Client: The target is an archaeal Holliday junction resolvase: MVNSLNSFFEREGIKAIAYRLRQSRFATQLADILVDSKIAEYYLAIECKSLDARKTRSLYFKQHFSEASGGHQIERETDFITRSGRQGILAVELRYGVGKSRTAHLVPWGQIFDRYNEGEAGITLQEVQVNPPLERRGGAYEISRLDILRITGYYDLAGNGLLHEVDLYPEDLSLEE

The starting minibinder is: SREFERVRELIRALAEETGTDIPPLSDDPEELIEELKAIAKTHPSRASDVRWLIRALRRIMRR

The predicted pose of the binder on its target:
Amino acid sequence: MVNSLNSFFEREGIKAIAYRLRQSRFATQLADILVDSKIAEYYLAIECKSLDARKTRSLYFKQHFSEASGGHQIERETDFITRSGRQGILAVELRYGVGKSRTAHLVPWGQIFDRYNEGEAGITLQEVQVNPPLERRGGAYEISRLDILRITGYYDLAGNGLLHEVDLYPEDLSLEE
Amino acid sequence: SREFERVRELIRALAEETGTDIPPLSDDPEELIEELKAIAKTHPSRASDVRWLIRALRRIMRR
């Protein structure tokens, strides 16, 4: 993901840099990937999860996130995202089994925190999959401007709840022949 | 509305990424839906993006 992000930034002339946050013996890791930029849409913290879609129906907050002395991972990462002024993203990879292509989806961190804060057990894989899958080129995931802009506007739109409700009640697209 | 303008920004981003020339975007969500359907026909790999945007527009229209 880091290489794909940096290639995207270079290709588009965007002044941003992605890097993997290294493990520290002195501090709990706060996110998997950081993106630094003066451009608010690209000032990011990204958490990565990979799930076997055959073995789970949901991303469960108890099972798929950790506890530490500073509290639940969602609480700790939300505190970091909020205090740093970053936009938060959860990148979810779904594995479907041998011989089936994987998908990856960007989920707004605001949706994760809101569900967690409301006491919900998780977010369903169907809700994850409402977010369009990332393009794949040569086995690598690619991130587009649309992928970023859709995610980074989440809180503004969630304040009215509009796009959250749309994501929960998807309708089939009828394309005319 | 602020939500509608955000969705219009996303549609503009999709058009730019697909090399689709779209004149100044309509203020009519139904016209935007038809433009999105046209993009999905010419770029089938973007159909998931188009469906998401159409769902967002339809939600705005129900308000």
């Amino acid at each position: 993901m880091v290489n794909s992000l940096n290639s995207f930034f270079e290709r588009e002339g965007i002044k941003a840099i992605a890097y993997r946050l290294r493990q520290s013996r002195f501090a709990t890791q706060l996110a998997d990937i950081l993106v630094d930029s003066k451009i608010a849409e690209y000032y990011l913290a990204i958490e990565c999860k990979s799930l076997d879609a055959r073995k789970t129906r949901s991303l469960y907050f108890k099972q798929h996130f950790s506890e530490a002395s500073g509290g639940h991972q969602i609480e700790r990462e939300t505190d970091f995202i909020t205090r740093s002024g970053r936009q938060g993203i959860l990148a979810v990879e779904l594995r479907y089994g041998v011989g089936k292509s994987r998908t990856a989806h960007l989920v707004p961190w605001g949706q994760i925190f809101d569900r967690y804060n409301e006491g919900e057990a998780g977010i369903t894989l169907q809700e994850v999959q409402v977010n369009p899958p990332l393009e794949r080129r040569g086995g690598a995931y690619e991130i587009s401007r649309l992928d970023i802009l859709r995610i980074t506007g989440y809180y503004d739109l969630a304040g009215n709840g509009l796009l959250h409700e749309v994501d929960l009640y998807p309708e089939d697209l009828s394309l005319e022949e | 509305s602020r939500e509608f303008e955000r969705v219009r920004e996303l549609i503009r981003a999709l058009a730019e990424e697909t090399g689709t020339d779209i004149p100044p975007l309509s203020d009519d969500p139904e016209e935007l839906i038809e433009e999105l359907k046209a993009i999905a026909k010419t770029h089938p790999s973007r159909a998931s993006d188009v469906r998401w945007l159409i769902r967002a527009l339809r939600r705005i229209m129900r308000r």

Consultant: All structures and effects discussed here are model predictions, untested by experiment.

Client: What does R55→A do in the binder?

Consultant: R55, on helix 3, only grazes the target's V130, P170 and E171. Predicted affinity is much higher with alanine, and this becomes the working design. The binder shifts, A55 rests against target D172, and binder R59 forms a salt bridge to that aspartate. Removing a long side chain probably lets the helix settle closer.

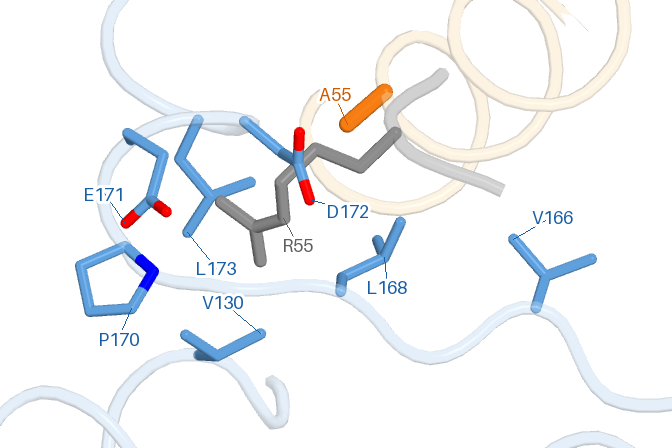
R55→A near target V130, P170, E171 and D172, with the old side chain gray, the new one orange and target residues blue. Each close-up shows one of several predicted models, with close polar atoms joined by dashes; a bond that most other predictions lack is treated as absent in the text.

Client: And R51→E?

Consultant: R51, also on helix 3, lies against target L173. The change is expected to hurt badly, so arginine stays. Glutamate hardly reaches L173, the binder moves, and both contacts with target D172 disappear. A negative charge may be unwelcome beside the target's acidic tail.

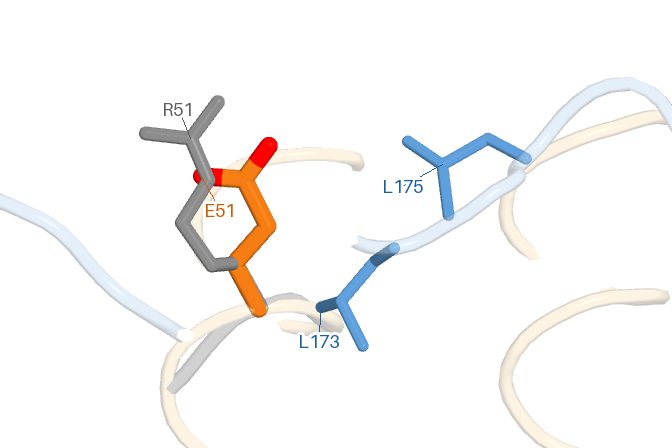
R51→E near target L173 and L175, with the old binder laid onto the new pose.

Client: What about L10→K + L14→Y?

Consultant: Both helix 1 leucines touch target L146, and L10 also meets L149, R150 and Y154. Predicted affinity falls sharply, and the pair is dropped. No reliable binding arrangement emerges. Charge or bulk on this greasy patch could be responsible, but the changes cannot be separated.

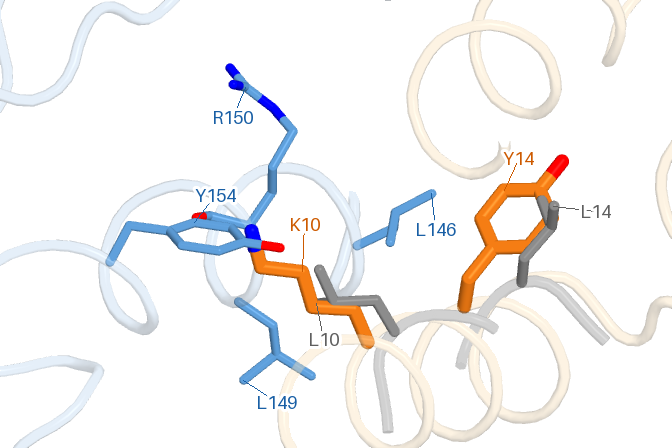
L10→K + L14→Y laid onto the earlier pose, near target L146, L149, R150 and Y154.

Client: How does A13→V + A47→E fare?

Consultant: A13 on helix 1 brushes target R145 and L149, while A47 on helix 3 has no stable contact. Together the changes are expected to help greatly, and both enter the working design. V13 packs against target R145 and L146, E47 skims L175, and binder R51 and R58 gain hydrogen bonds to the tail's backbone. Valine plausibly fills a gap, though neither change is assessed alone.

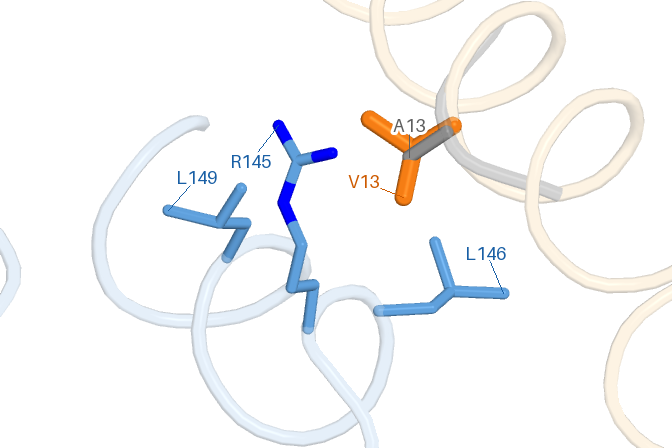
A13→V beside target R145, L146 and L149.

Client: And E47→I + A56→W?

Consultant: These helix 3 residues lightly touch target L175 and L168, respectively. Predicted affinity is about the same, so neither change is kept. I47 packs against target L175 and W56 against V166, but binder R51 loses its backbone hydrogen bond to target L173, perhaps cancelling the gains.

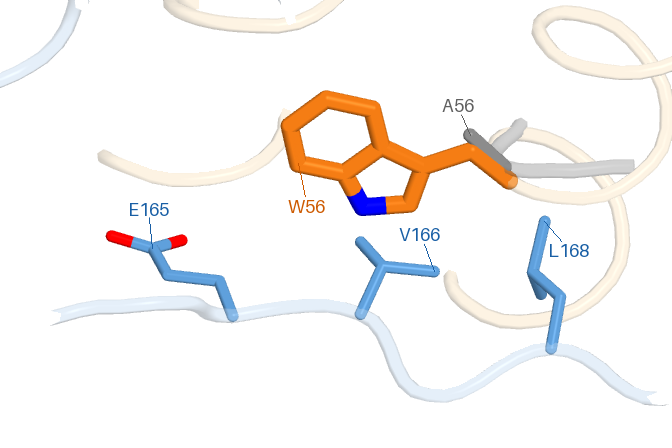
A56→W near target E165, V166 and L168.

Client: What happens with D49→H + A56→N?

Consultant: D49 on helix 3 touches target L146 and sits near the similarly charged D147; A56 grazes L168. This variant has higher predicted affinity and becomes the working design. H49 hydrogen-bonds to target D147 and packs against P132 and L146, while N56 makes only faint contact. Replacing repulsion with a hydrogen bond is the likely benefit, though N56 may contribute.

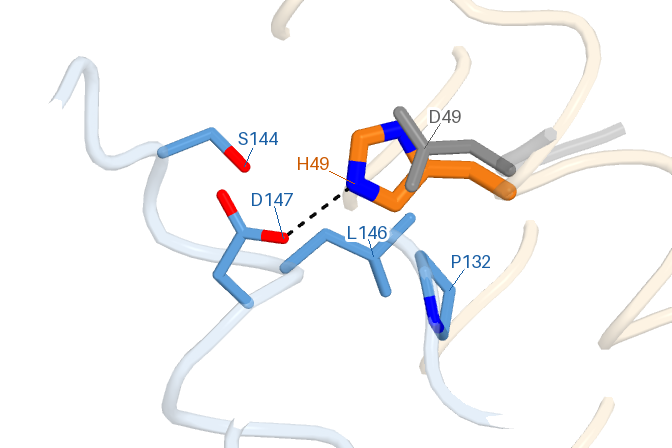
D49→H among target P132, L146 and D147.

Client: How about E3→F + L10→Y?

Consultant: On helix 1, E3 brushes target L162 and L163, and L10 nestles against L146, L149 and R150. The pair is expected to hurt severely and is discarded. The binder shifts: F3 meets target D156 and L157, and Y10 keeps leucine's partners, but binder L14 and E17 lose their holds on target L146 and R145, respectively. The larger rings may displace the helix.

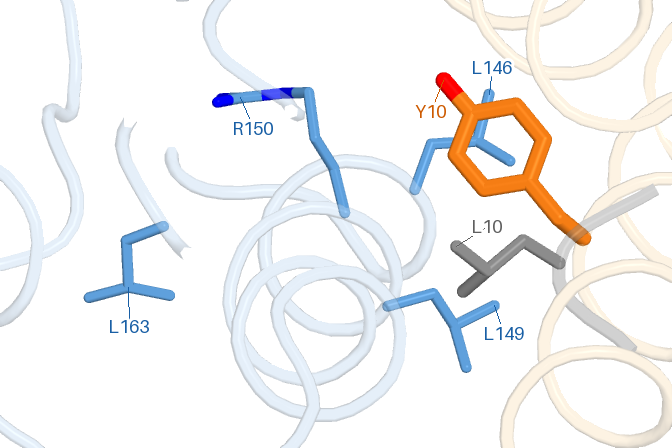
L10→Y beside target L146, L149 and R150.

Client: And E47→D + L53→P?

Consultant: In the working design, E47 rests on target L175, and L53 just reaches L146. Predicted affinity is far lower, so both stay as they are. The variant has no dependable placement on the target. Proline probably disrupts helix 3, since it cannot donate a backbone hydrogen bond, although the shorter aspartate could also matter.

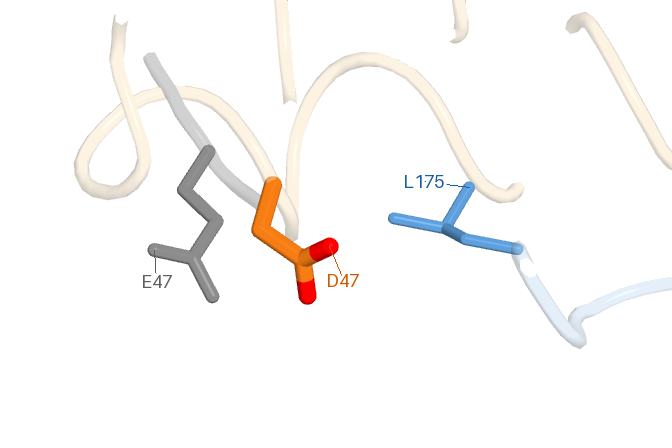
E47→D near target L175.

Client: What does E47→M + R51→L do?

Consultant: Both original residues contact target L175, and R51 also packs against L173 and hydrogen-bonds to its backbone. Predicted affinity holds steady, and the working design stands. M47 keeps the L175 contact, while L51 lies along target L173, S174 and L175. Nonpolar packing apparently can substitute for arginine here.

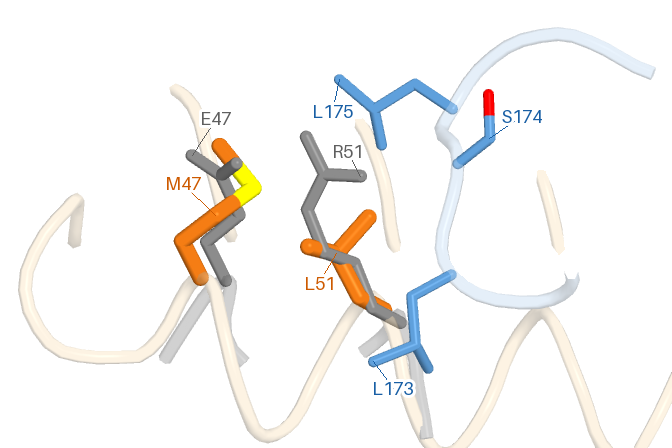
E47→M + R51→L along target L173, S174 and L175.

Client: And E3→M + E16→Q?

Consultant: E3 skims target L162 and L163, while E16, further along helix 1, forms a salt bridge with target R145. Little effect on affinity is expected, and neither is adopted. M3 finds target Y154, and Q16 has no lasting contact. Either the bridge is dispensable or the new packing compensates.

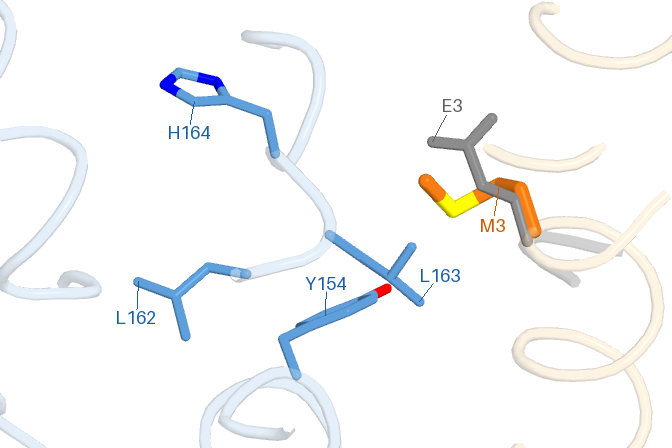
E3→M near target Y154, L162 and L163.

Client: What about H49→Y?

Consultant: H49 touches target P132 and L146 and hydrogen-bonds to D147. Tyrosine brings much lower predicted affinity, so histidine remains. Y49 keeps those partners and adds contacts with target R150 and the D147 backbone, yet binder E17 loses its grip on target R145. The bigger ring may gain local contacts at helix 1's expense.

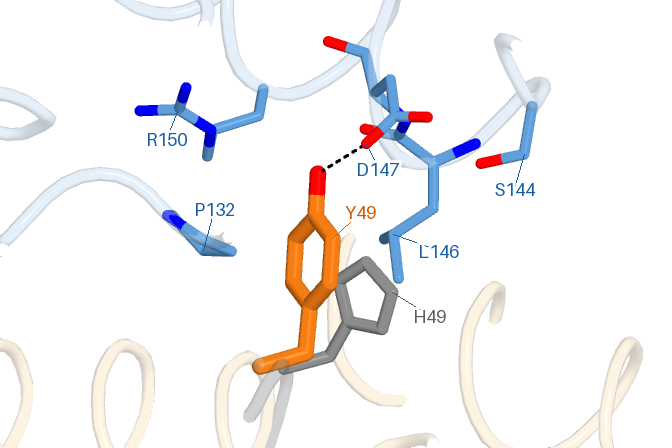
H49→Y among target P132, L146, D147 and R150.

Client: And L10→Y by itself?

Consultant: L10 sits against target L146, L149 and R150. This change is expected to hurt greatly, and leucine stays. Y10 adds contact with target L163 and a hydrogen bond to the L149 backbone, while binder W52 loses target V130. Those contacts do not readily explain so large a drop; the site may simply fit leucine better.

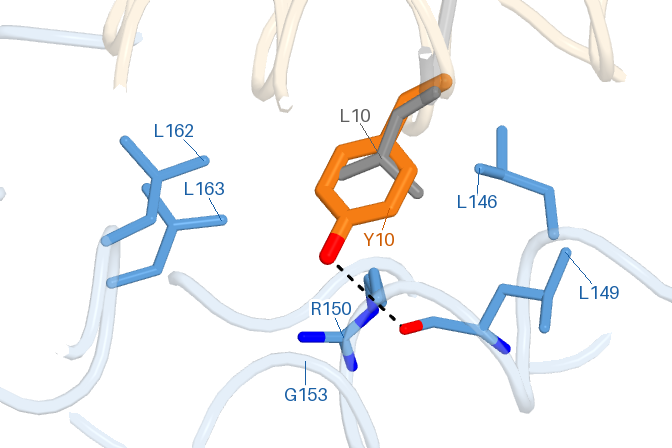
L10→Y near target L146, L149, R150 and L163.

Client: How does E3→R fare?

Consultant: E3 has only glancing contact with target L162 and L163. Predicted affinity hardly moves, so the change is left out. R3 packs against target L162 and hydrogen-bonds to its backbone, but contacts at this edge seem to count for little.

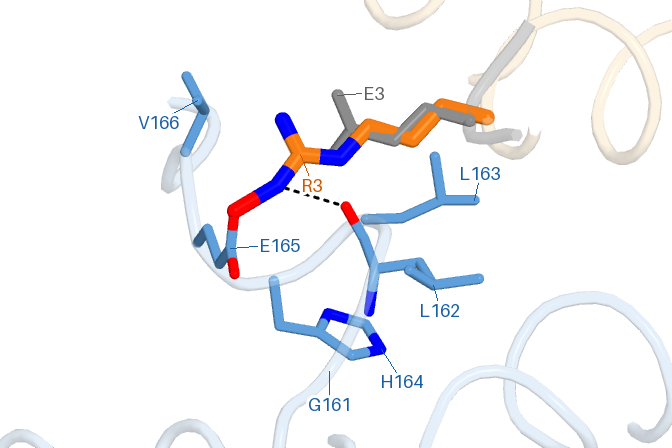
E3→R near target L162, L163 and E165.

Client: What about S48→A + R59→A?

Consultant: On helix 3, S48 lies against target P132 and P133, while R59 now only brushes L163, D167 and L168. The pair is expected to be roughly neutral and is not carried forward. A48 retains target P132, and A59 grazes V166. Neither the hydroxyl nor the charge appears essential.

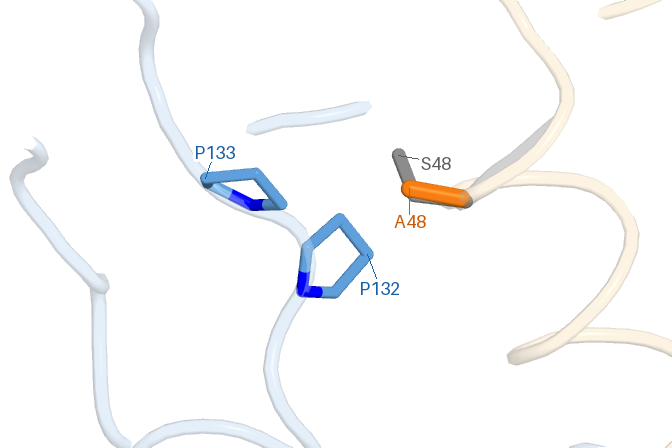
S48→A beside target P132 and P133.

Client: And E3→R + I22→V?

Consultant: E3 lightly meets target L162 and L163; I22, in a binder loop, has no consistent target contact. Predicted affinity is essentially unchanged, and the working design stays. R3 touches target V166 this time, and V22 remains uninvolved, suggesting both positions are peripheral.

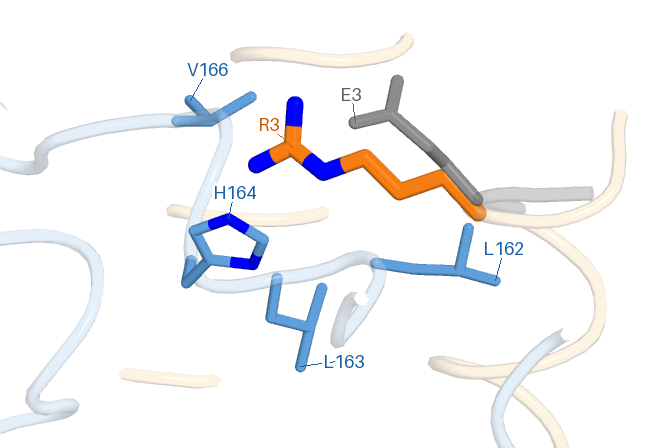
E3→R near target L162, L163 and V166.

Client: What does W52→Y do?

Consultant: W52 on helix 3 spans target V130, P132, R150 and L168. Tyrosine gives similar predicted affinity, and tryptophan is retained. Y52 keeps all those partners except V130, so a smaller aromatic ring seems sufficient.

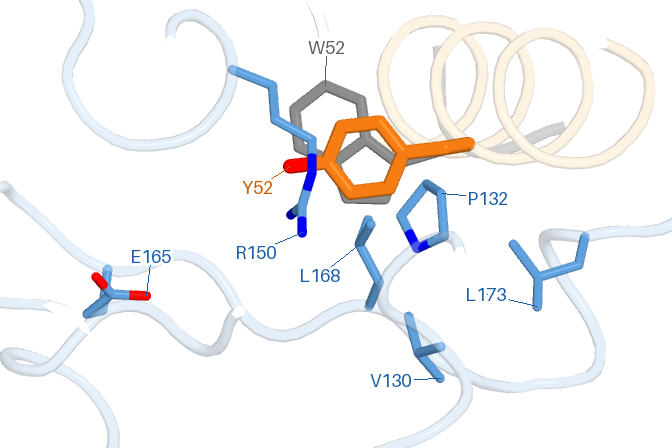
W52→Y among target V130, P132, R150 and L168.

Client: And R2→A?

Consultant: R2, at the start of helix 1, has no stable partner on the target. The change is expected neither to help nor to hurt, and is set aside. Alanine finds no partner either, which likely explains the indifference.

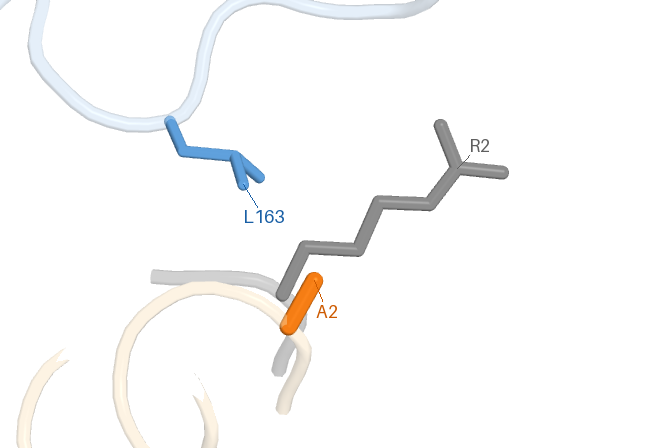
R2→A with target L163.

Client: How about E17→M + S48→G?

Consultant: E17 on helix 1 hydrogen-bonds to the backbone of target R145 and L146, and S48 rests on P132 and P133. Predicted affinity is lower, so neither change is kept. M17 packs against target S144 and L146 without those bonds, and G48 scarcely reaches the prolines. Glutamate probably caps the start of a target helix, and glycine may loosen the binder's helix; either loss could explain the result.

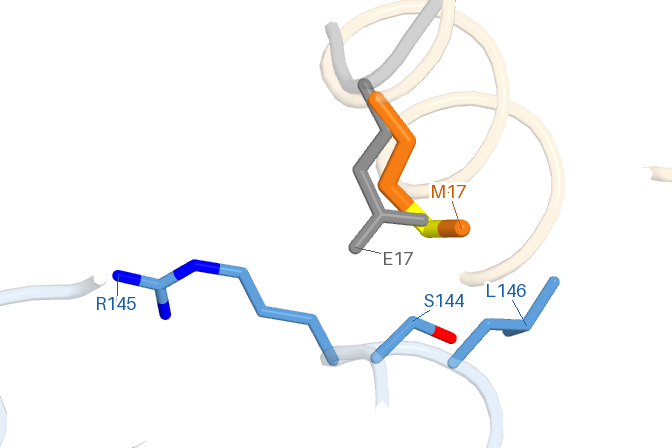
E17→M beside target S144, R145 and L146.

Client: Which design comes out best overall?

Consultant: The one carrying A13→V + A47→E + D49→H + R55→A + A56→N, with far higher predicted affinity than the start: SREFERVRELIRVLAEETGTDIPPLSDDPEELIEELKAIAKTHPSRESHVRWLIANLRRIMRR

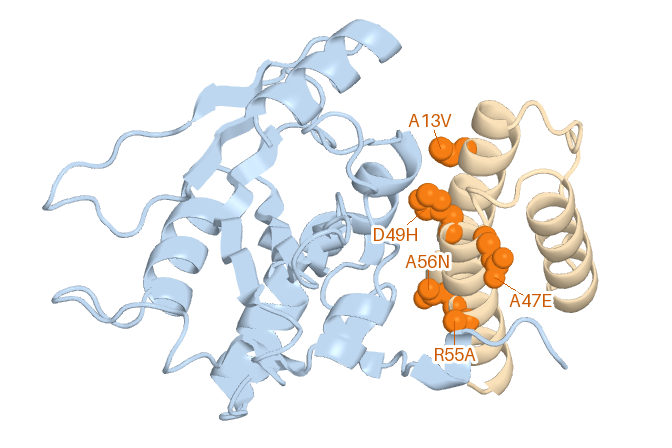
The whole final complex, with the target pale blue, the binder pale orange and side chains that differ from the start as orange spheres.

Client: So what does this target want from a binder?

Consultant: On helix 1, the predictions favor aliphatic side chains, L10, V13 and L14, against the target patch around L146 and L149, with binder E17 accepting hydrogen bonds from the neighboring backbone.

On helix 3, they favor histidine at 49 beside target D147, an aromatic ring at 52 against target P132 and R150, and a small residue at 55. Position 51 suits arginine, or apparently leucine, against target L173 and L175. The evidence for V13 and for H49 over aspartate comes from paired changes. Binder positions 2, 3, 16, 22 and 59 look more forgiving.

The predictions argue against tyrosine at 10 or 49, glutamate at 51 and, less certainly, proline or glycine within helix 3. Extra contacts alone are a poor guide, because a bulky side chain can add them while its neighbors lose theirs.